# Mutating a minibinder against emfourin

The target is emfourin, a protealysin inhibitor from *Geodermatophilus*.

Target sequence: MTQRIQVEVTRTGGFGGLMTSRSADTDALPPEDARRLAELVDGLDLEALRIPPGRTRPVPDAFQYDISISRAGEHVRLRLHDPDVPAELRPLIQFVLQRT

Starting binder: SREEIVEELAEIFENYAKKGKFDYYFPRAFAKFILKNLDFEELKKLFKLLKERVDKYYFNYLSDYVLDYYVVRGKEEEFLKIIQ

Computed backbone of the complex, before any changes:
């Protein structure tokens, strides 16, 4: 691992608006999990992700995500409704939010 | 029978999850359906089957909708019994 990666995901919405917040940090994870987190983040085009999605549609009770990704002085913040989440971002969200 | 319905629902969600193509709509619709149509004991049975058969991401995504439902109604302890 050449760079520390930190990801924080906060999910809101759903039927009751419950907030769930989890984080993953390559410095705190077992080596296998740290490699997976790095793979998931390195596979993203972070500059492309800074541009908000061009569509919004009302979807009752859909989840909303607040995502923070930090890598080597780079820091990206995203706010996405579930229908607008890019497919390449879903494995990262899944990895960070998974319950053990 | 009601037991057969629970098993069929578990198979339906398991088959969705096995396809590996996530669709935000299906787990949400499935959660609404089971919360409307199953009683507490049936939900416990369903989630026991799903926990054993379904990938953890899909299981957790579905259960998070059920969690929302129970928590906002002040029934967190009932939710914990469902996912044991």
């Amino acid at each position: 691992m050449t760079q520390r990666i930190q990801v924080e995901v906060t999910r809101t919405g759903g039927f009751g608006g419950l907030m769930t917040s989890r984080s993953a940090d390559t410095d705190a994870l077992p080596p296998e999990d740290a490699r997976r987190l790095a793979e998931l983040v390195d596979g993203l085009d972070l500059e492309a992700l800074r541009i908000p999605p061009g569509r919004t549609r009302p979807v009752p009770d859909a989840f909303q995500y607040d995502i923070s990704i930090s890598r080597a002085g780079e820091h990206v913040r995203l706010r996405l409704h579930d229908p607008d989440v890019p497919a390449e971002l879903r494995p990262l969200i899944q990895f960070v939010l998974q319950r053990t | 029978s009601r037991e057969e319905i629970v098993e069929e629902l578990a198979e339906i969600f398991e088959n969705y999850a096995k396809k590996g193509k996530f669709d935000y709509y299906f787990p949400r619709a499935f959660a609404k359906f089971i919360l409307k149509n199953l009683d507490f004991e049936e939900l416990k049975k369903l989630f026991k089957l799903l926990k054993e058969r379904v990938d953890k991401y899909y299981f957790n995504y579905l259960s998070d909708y059920v969690l929302d439902y129970y928590v906002v109604r002040g029934k967190e302890e009932e939710f914990l019994k469902i996912i044991q």

Every structure here is a prediction, and every verdict on binding is inferred from those structures rather than measured.

## 1. Y61->W

Y61, in the binder's fourth helix, rests against target F63 and hydrogen-bonds to target D82. With tryptophan there, predicted binding is weaker, and the complex cannot be modelled reliably. Tryptophan can also donate a hydrogen bond, but its bulk and differently placed donor may not suit these surroundings. The starting design remains the incumbent.

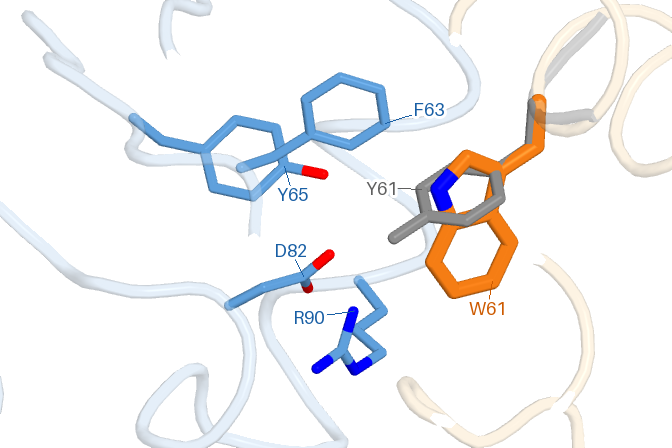
Y61->W laid onto the earlier design's pose near target F63, Y65, D82 and R90, with the old side chain gray, the new one orange and target residues blue. Here and below, any dashes link polar atoms that lie close in one sampled model; some don't hold up in repeat predictions, and the text doesn't count them.

## 2. K32->V

From the binder's second helix, K32 lies against target F15 and forms a salt bridge with target D61. Predicted affinity falls with valine, and no dependable binding position emerges. Short, uncharged valine probably replaces neither the lysine's reach toward the ring nor its attraction to the acid.

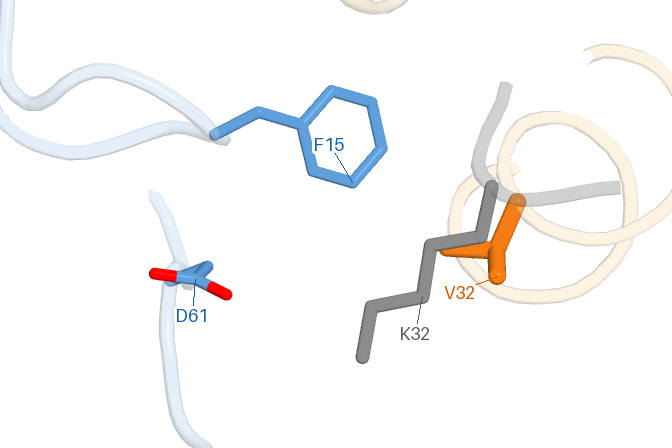
K32->V beside target F15 and D61.

## 3. D68->M

Binder D68, in helix 4, meets the target's glycine-rich loop at G14, F15 and G16, and hydrogen-bonds to the backbone of F15 and L18. Computed binding goes down sharply, leaving the placement uncertain. Exposed backbone NH groups make good partners for a compact carboxylate, and greasy methionine is likely a poor substitute.

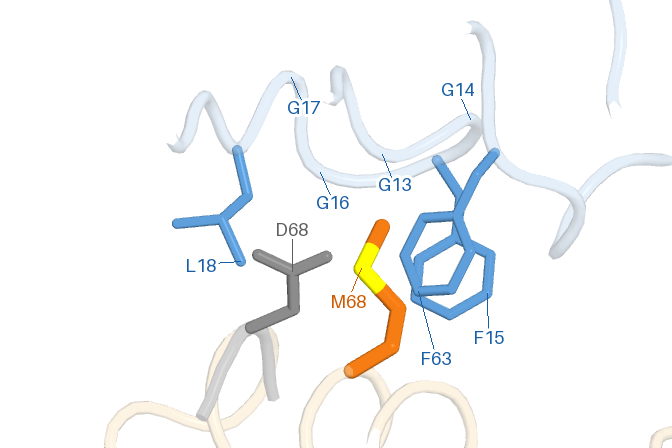
D68->M at the target loop from G13 to L18, with target F63.

## 4. Y61->F

Phenylalanine keeps the ring that binder Y61 sets against target F63 and removes the hydroxyl that bonds to target D82. The predicted effect is negative, with no trustworthy arrangement of the chains. Since only the hydroxyl is gone, its hydrogen bond seems to matter.

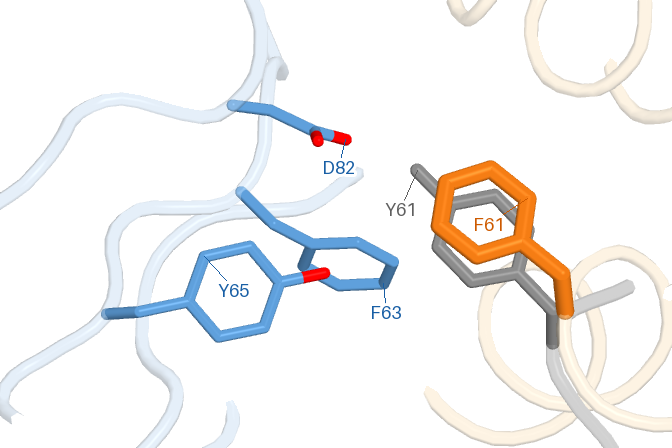
Y61->F near target F63, Y65 and D82.

## 5. Y65->E

Binder Y65, a turn further along helix 4, touches target G14, F15 and F63 and hydrogen-bonds to the backbone of target D61. The glutamate mutant is predicted to bind worse and cannot be placed with confidence. Plausibly, this aromatic patch needs a ring, and a negative charge is unwelcome so near the target's D61.

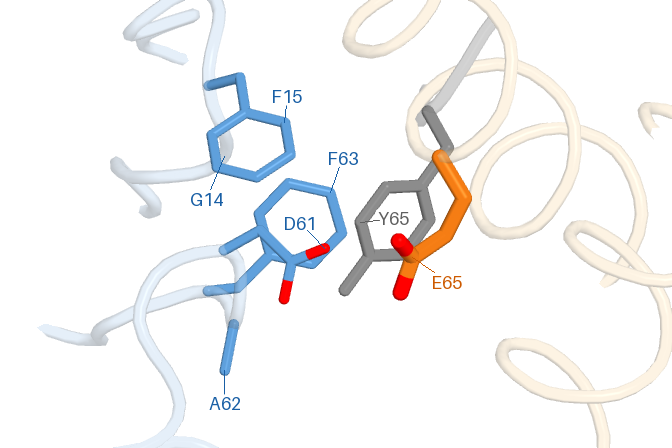
Y65->E among target G14, F15, D61, A62 and F63.

## 6. R28->S

R28 extends from binder helix 2 to touch target F15 and D61 and hydrogen-bond to the backbone of target P60. With serine, predicted affinity falls and the docking becomes doubtful. Serine can form hydrogen bonds, but it is probably too short to reach this loop.

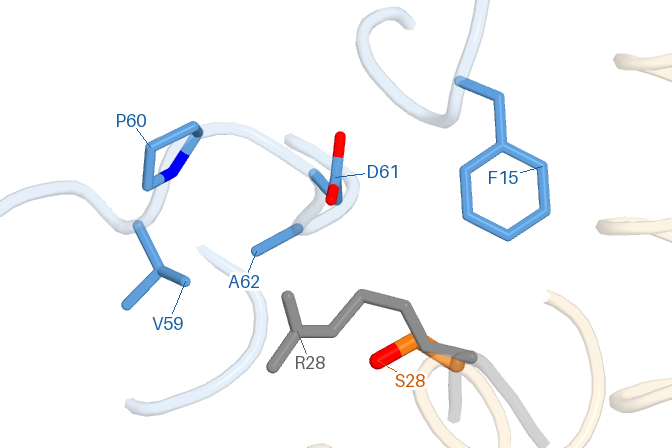
R28->S facing target F15 and the stretch from V59 to A62.

## 7. Y57->D

Binder Y57, in helix 4, leans on target Q94. Computed binding is about the same with aspartate, so the incumbent stays. The new residue makes a backbone hydrogen bond with Q94, which may offset losing the ring; alternatively, the tyrosine may have contributed little.

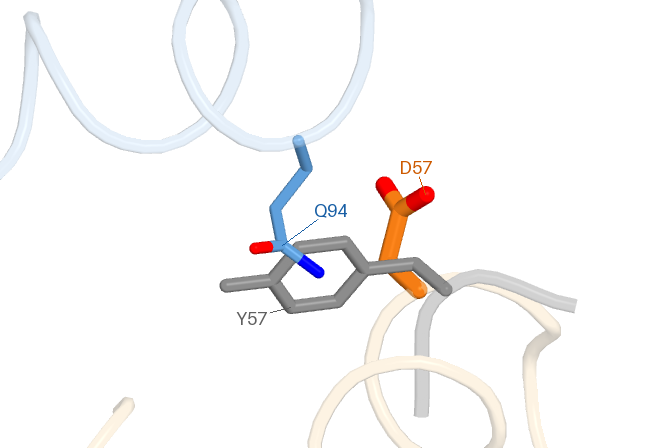
Y57->D next to target Q94.

## 8. Y24->W/F59->Y/Y61->W

Binder Y24, in helix 2, sits against target D82 and P83. Binder F59 has no consistent partner on the target, while Y61 engages target F63 and D82. Predicted binding is weaker for the combination, and its geometry is unresolved. Two larger rings near D82 might crowd each other, but Y61->W was already unfavorable alone, so the other mutations cannot be judged.

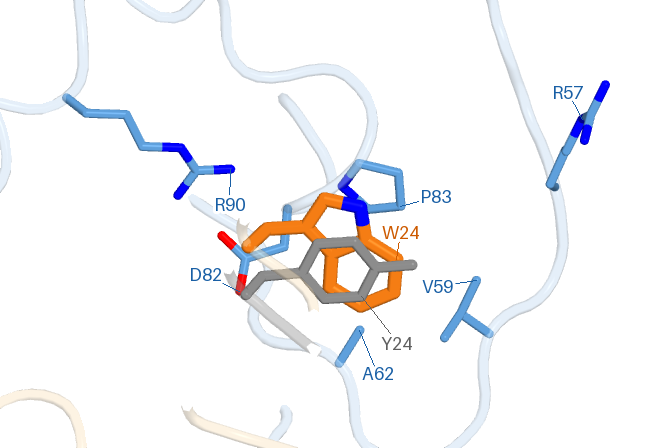
The Y24->W site of this mutant, with target R57, V59, A62, D82, P83 and R90.

## 9. D64->I

In helix 4, binder D64 contacts target R11 and F63 and forms salt bridges with target R11 and R99. The isoleucine mutant is predicted to bind worse, and the model offers no reliable complex. A hydrocarbon side chain presumably leaves those arginines without their counter-charge.

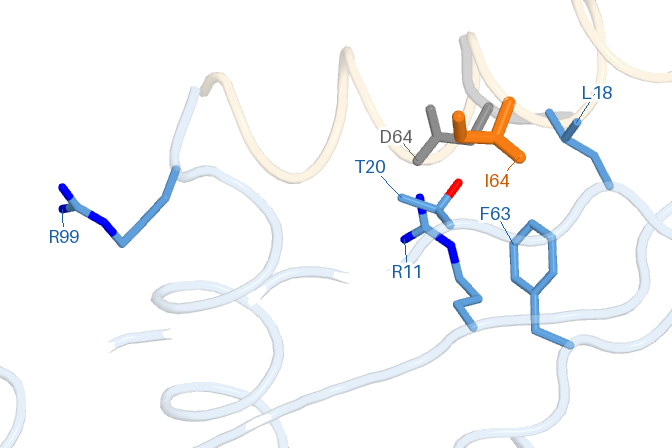
D64->I near target R11, L18, T20, F63 and R99.

## 10. Y61->L

Leucine replaces the binder tyrosine that spans target F63 and D82. Predicted affinity falls steeply, and where the binder would sit is unclear. Leucine has neither a hydrogen-bond donor nor an aromatic face. It fares worse than phenylalanine, which suggests that the ring contributes as well as the hydroxyl.

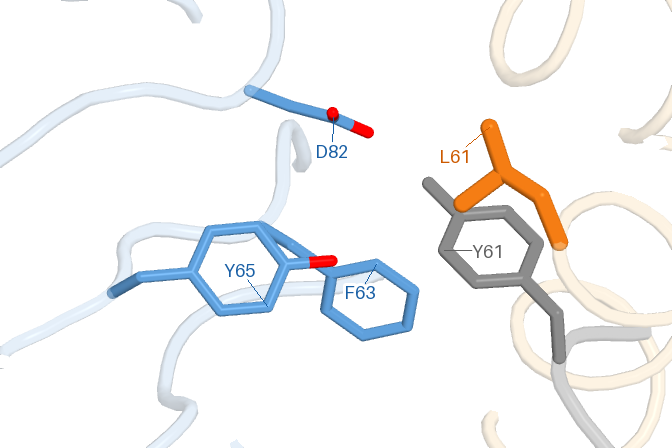
Y61->L with target F63, Y65 and D82.

## 11. F22->L/S63->Y/D64->S

F22, in a binder loop, lies against target R90. In helix 4, binder S63 hydrogen-bonds to target R99, and D64 pairs with target R11 and R99. Together the mutations have a negative predicted effect and yield no convincing complex. Losing the charge at position 64 is a reasonable suspect after mutant 9, though any of the three could contribute.

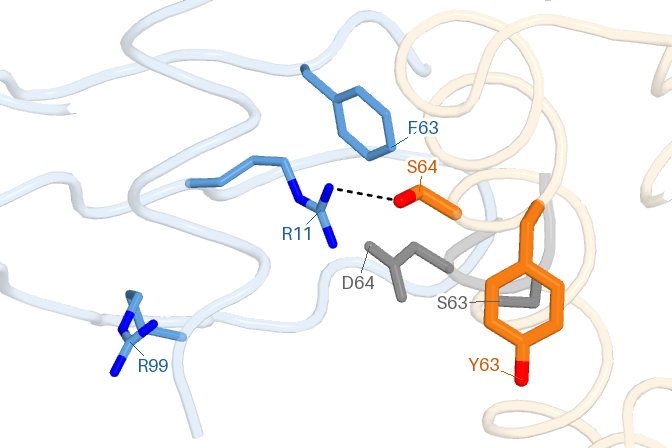
D64->S and S63->Y near target R11, F63 and R99.

## 12. Y69->A

Binder Y69, in helix 4, only grazes target F15. Trimming it to alanine leaves predicted binding essentially unchanged, and the mutation is not kept. The alanine settles against F15, binder D68 gains a hydrogen bond to the backbone of target G17, and binder R28 trades its contact with target D61 for A62. The large ring appears dispensable.

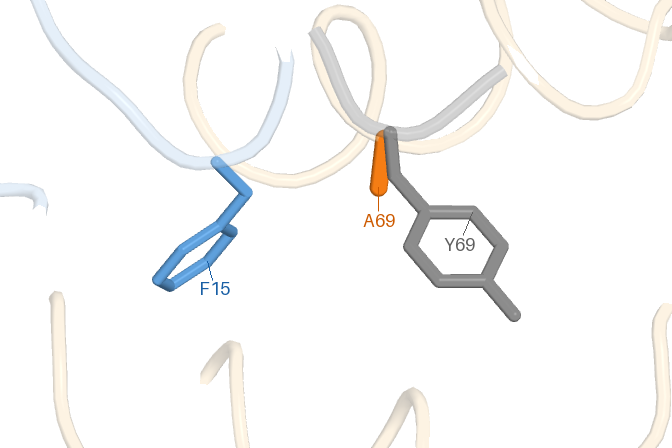
Y69->A beside target F15.

## 13. D64->Q

Glutamine puts a neutral, polar side chain where binder D64 pairs with target R11 and R99. Computed binding goes down, again without a well-defined position for the binder. Glutamine can hydrogen-bond but cannot form a salt bridge, so polarity alone seems insufficient, and its extra length may not help.

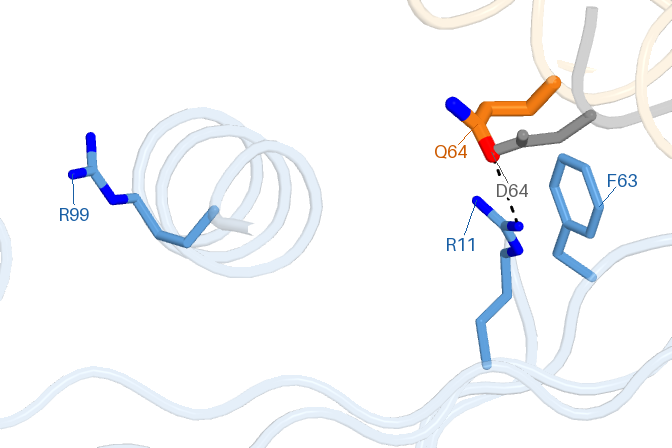
D64->Q facing target R11, F63 and R99.

## 14. Y24->F

This mutation removes the hydroxyl from binder Y24, whose ring touches target D82 and P83. Predicted affinity rises, and the mutant becomes the incumbent.

F24 keeps both contacts and adds target V59 and A62. Elsewhere, binder R28 stops resting against target D61, and binder S63 loses its hydrogen bond to target R99. The tyrosine had no hydrogen bond to the target, so dropping its hydroxyl probably lets the ring nestle among nonpolar side chains at little cost. The same substitution was unfavorable at binder position 61, where the hydroxyl had a partner.

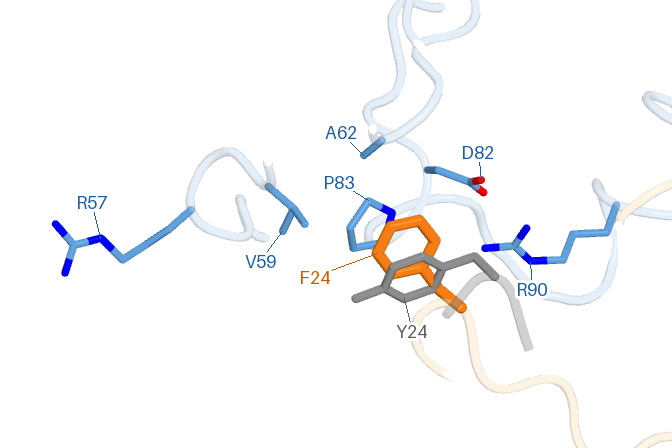
Y24->F among target R57, V59, A62, D82, P83 and R90.

## 15. L43->I/Y57->W/Y61->W

Binder L43, in helix 3, makes no regular contact with the target. In the incumbent, Y57 touches target R90 and Q94, and Y61 touches target F63 and D82, hydrogen-bonding to the latter. Predicted binding is much stronger, and all three mutations join F24 in the new incumbent.

W57 lies along R90 and Q94, hydrogen-bonds to the backbone of R90 and makes a backbone hydrogen bond with Q94. W61 preserves the bond to D82, while I43 stays out of the interface. Binder N60 now touches and hydrogen-bonds to target Q94, and binder Y65 reaches target A62. The salt bridge from binder K32 to target D61 is lost, as is the bond from binder D68 to the backbone of target L18.

Tryptophan's broad face and NH donor could suit the target helix carrying R90 and Q94, but no mutation here can take sole credit. Y61->W was unfavorable in the starting design, so either its new neighbors accommodate it or the other changes outweigh its cost.

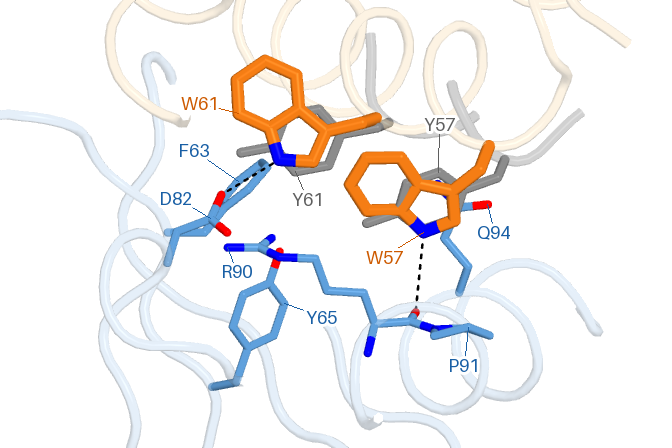
Y57->W and Y61->W with target F63, Y65, D82, R90, P91 and Q94.

## 16. D68->S

Binder D68 now touches target G14, G16, L18 and F63 and hydrogen-bonds to the backbone of F15, G16 and G17. With serine, the design is predicted to bind far worse.

S68 retains only contact with G14 and L18 and the bond to F15. Binder R28 and A31 also lose touch with target F15, and binder N60 loses its bond to target Q94. A lone hydroxyl apparently cannot hold the loop as a carboxylate does. With methionine also unfavorable, the site seems to want aspartate's particular shape and charge.

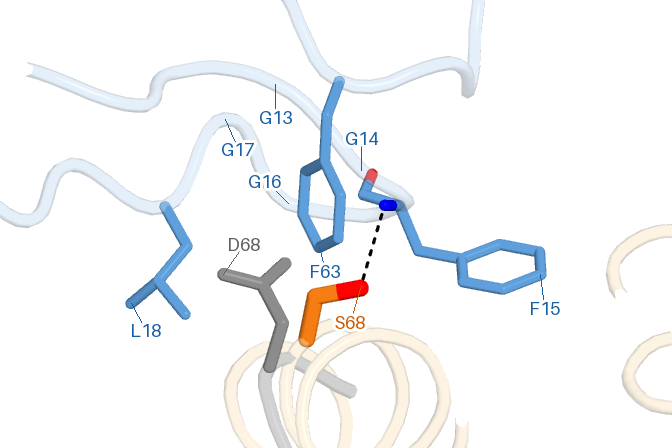
D68->S at target G13 through L18, with target F63.

## 17. D64->L

In this incumbent, binder D64 touches target R11 and F63 and keeps its salt bridge to R11. The predicted effect of leucine is strongly negative, and no credible docking remains. Every replacement tried here removes the negative charge, and each such mutant has lost ground, pointing to the acid as the important feature.

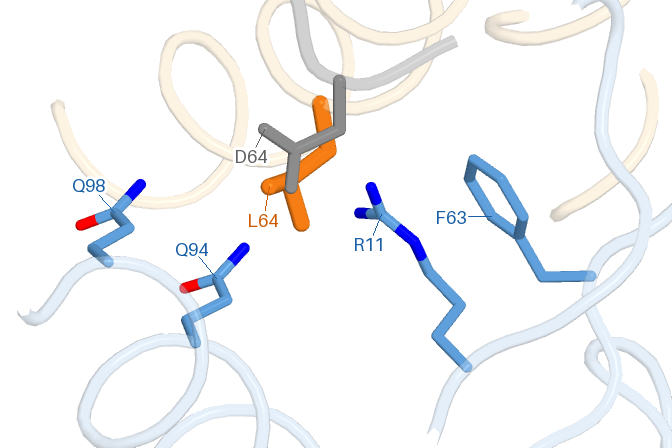
D64->L near target R11, F63, Q94 and Q98.

## 18. F22->Y

Tyrosine adds a hydroxyl to binder F22, the loop residue resting against target R90. Computed binding goes down by a wide margin.

Y22 has no lasting contact with the target. Binder F24 shifts toward R90 and gives up target V59, A62 and D82, while binder Y25 picks up target P83 and binder R28 picks up A62. The hydroxyl may be hard to accommodate, dislodging both rings, and the new contacts apparently do not compensate.

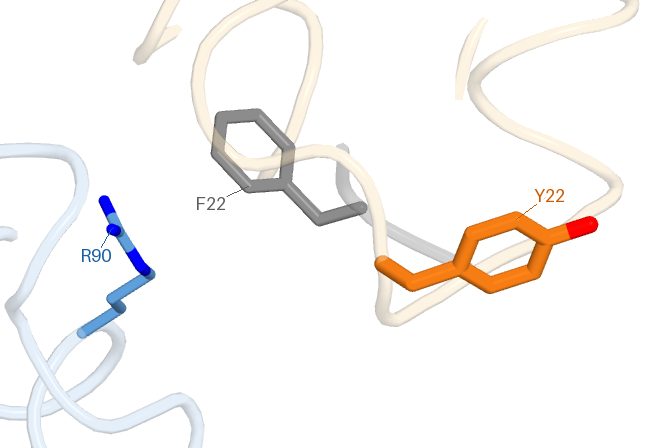
F22->Y beside target R90.

## 19. S63->A

Binder S63, in helix 4, has had no steady partner since its bond to target R99 disappeared. With alanine, predicted affinity rises, and this mutant becomes the incumbent.

A63 merely brushes R99, while binder R28 loses contact with target F15 and binder N60 loses its hydrogen bond to target Q94. These contacts do not explain the gain. Alanine favors helices more than serine does, so it may steady the helix that carries much of the interface.

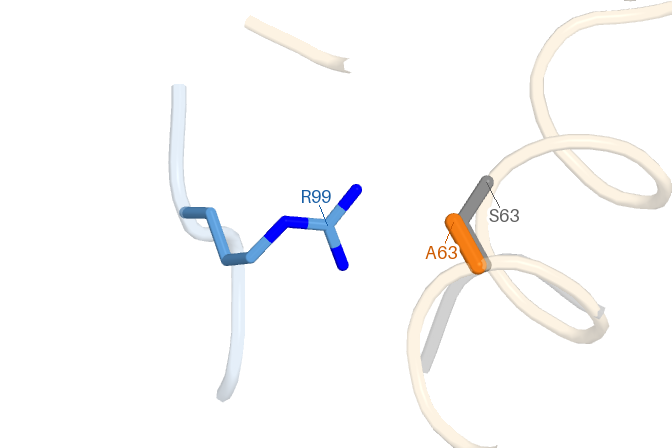
S63->A near target R99.

## What emfourin wants from a binder

The best design is mutant 19, carrying Y24->F/L43->I/Y57->W/Y61->W/S63->A. It is predicted to bind far better than the starting design, with a confidently modelled interface.

Final binder: SREEIVEELAEIFENYAKKGKFDFYFPRAFAKFILKNLDFEEIKKLFKLLKERVDKWYFNWLADYVLDYYVVRGKEEEFLKIIQ

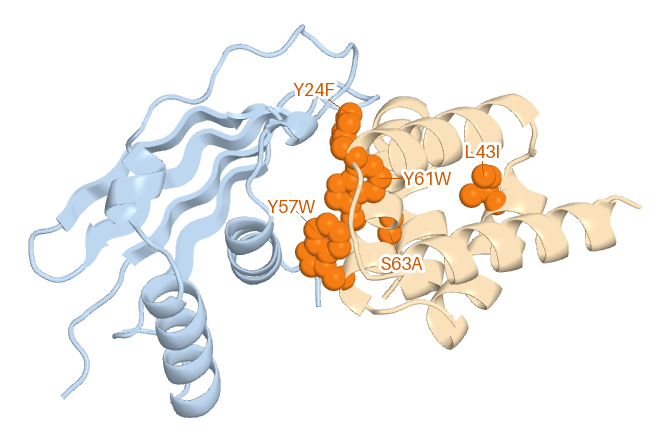
The final complex, with the target pale blue, the binder pale orange and side chains that differ from the start as orange spheres.

The predictions favor two aspartates on binder helix 4. D64 pairs with target R11 and R99, and D68 accepts hydrogen bonds from the backbone of target F15, G16 and G17. No neutral replacement tried at either position holds up.

They also favor aromatic rings matched to their surroundings. Plain phenylalanine suits binder position 22, against target R90, and position 24, among target V59, A62, D82 and P83. Position 61 seems to need a ring that donates a hydrogen bond to target D82, with tryptophan succeeding only in the design that also carries F24, I43 and W57. That W57 covers target R90 and Q94, while binder Y65 covers target G14, F15, A62 and F63.

On binder helix 2, long side chains are favored: R28 reaches the backbone of target P60, and K32 lies against target F15. Small alanine suits binder position 63, and position 69 tolerates it.

The changes to avoid, on these predictions, are neutralizing either aspartate, shortening R28 or K32, putting an acid at position 65, removing the donor at 61, and placing a ring hydroxyl at 22 or 24.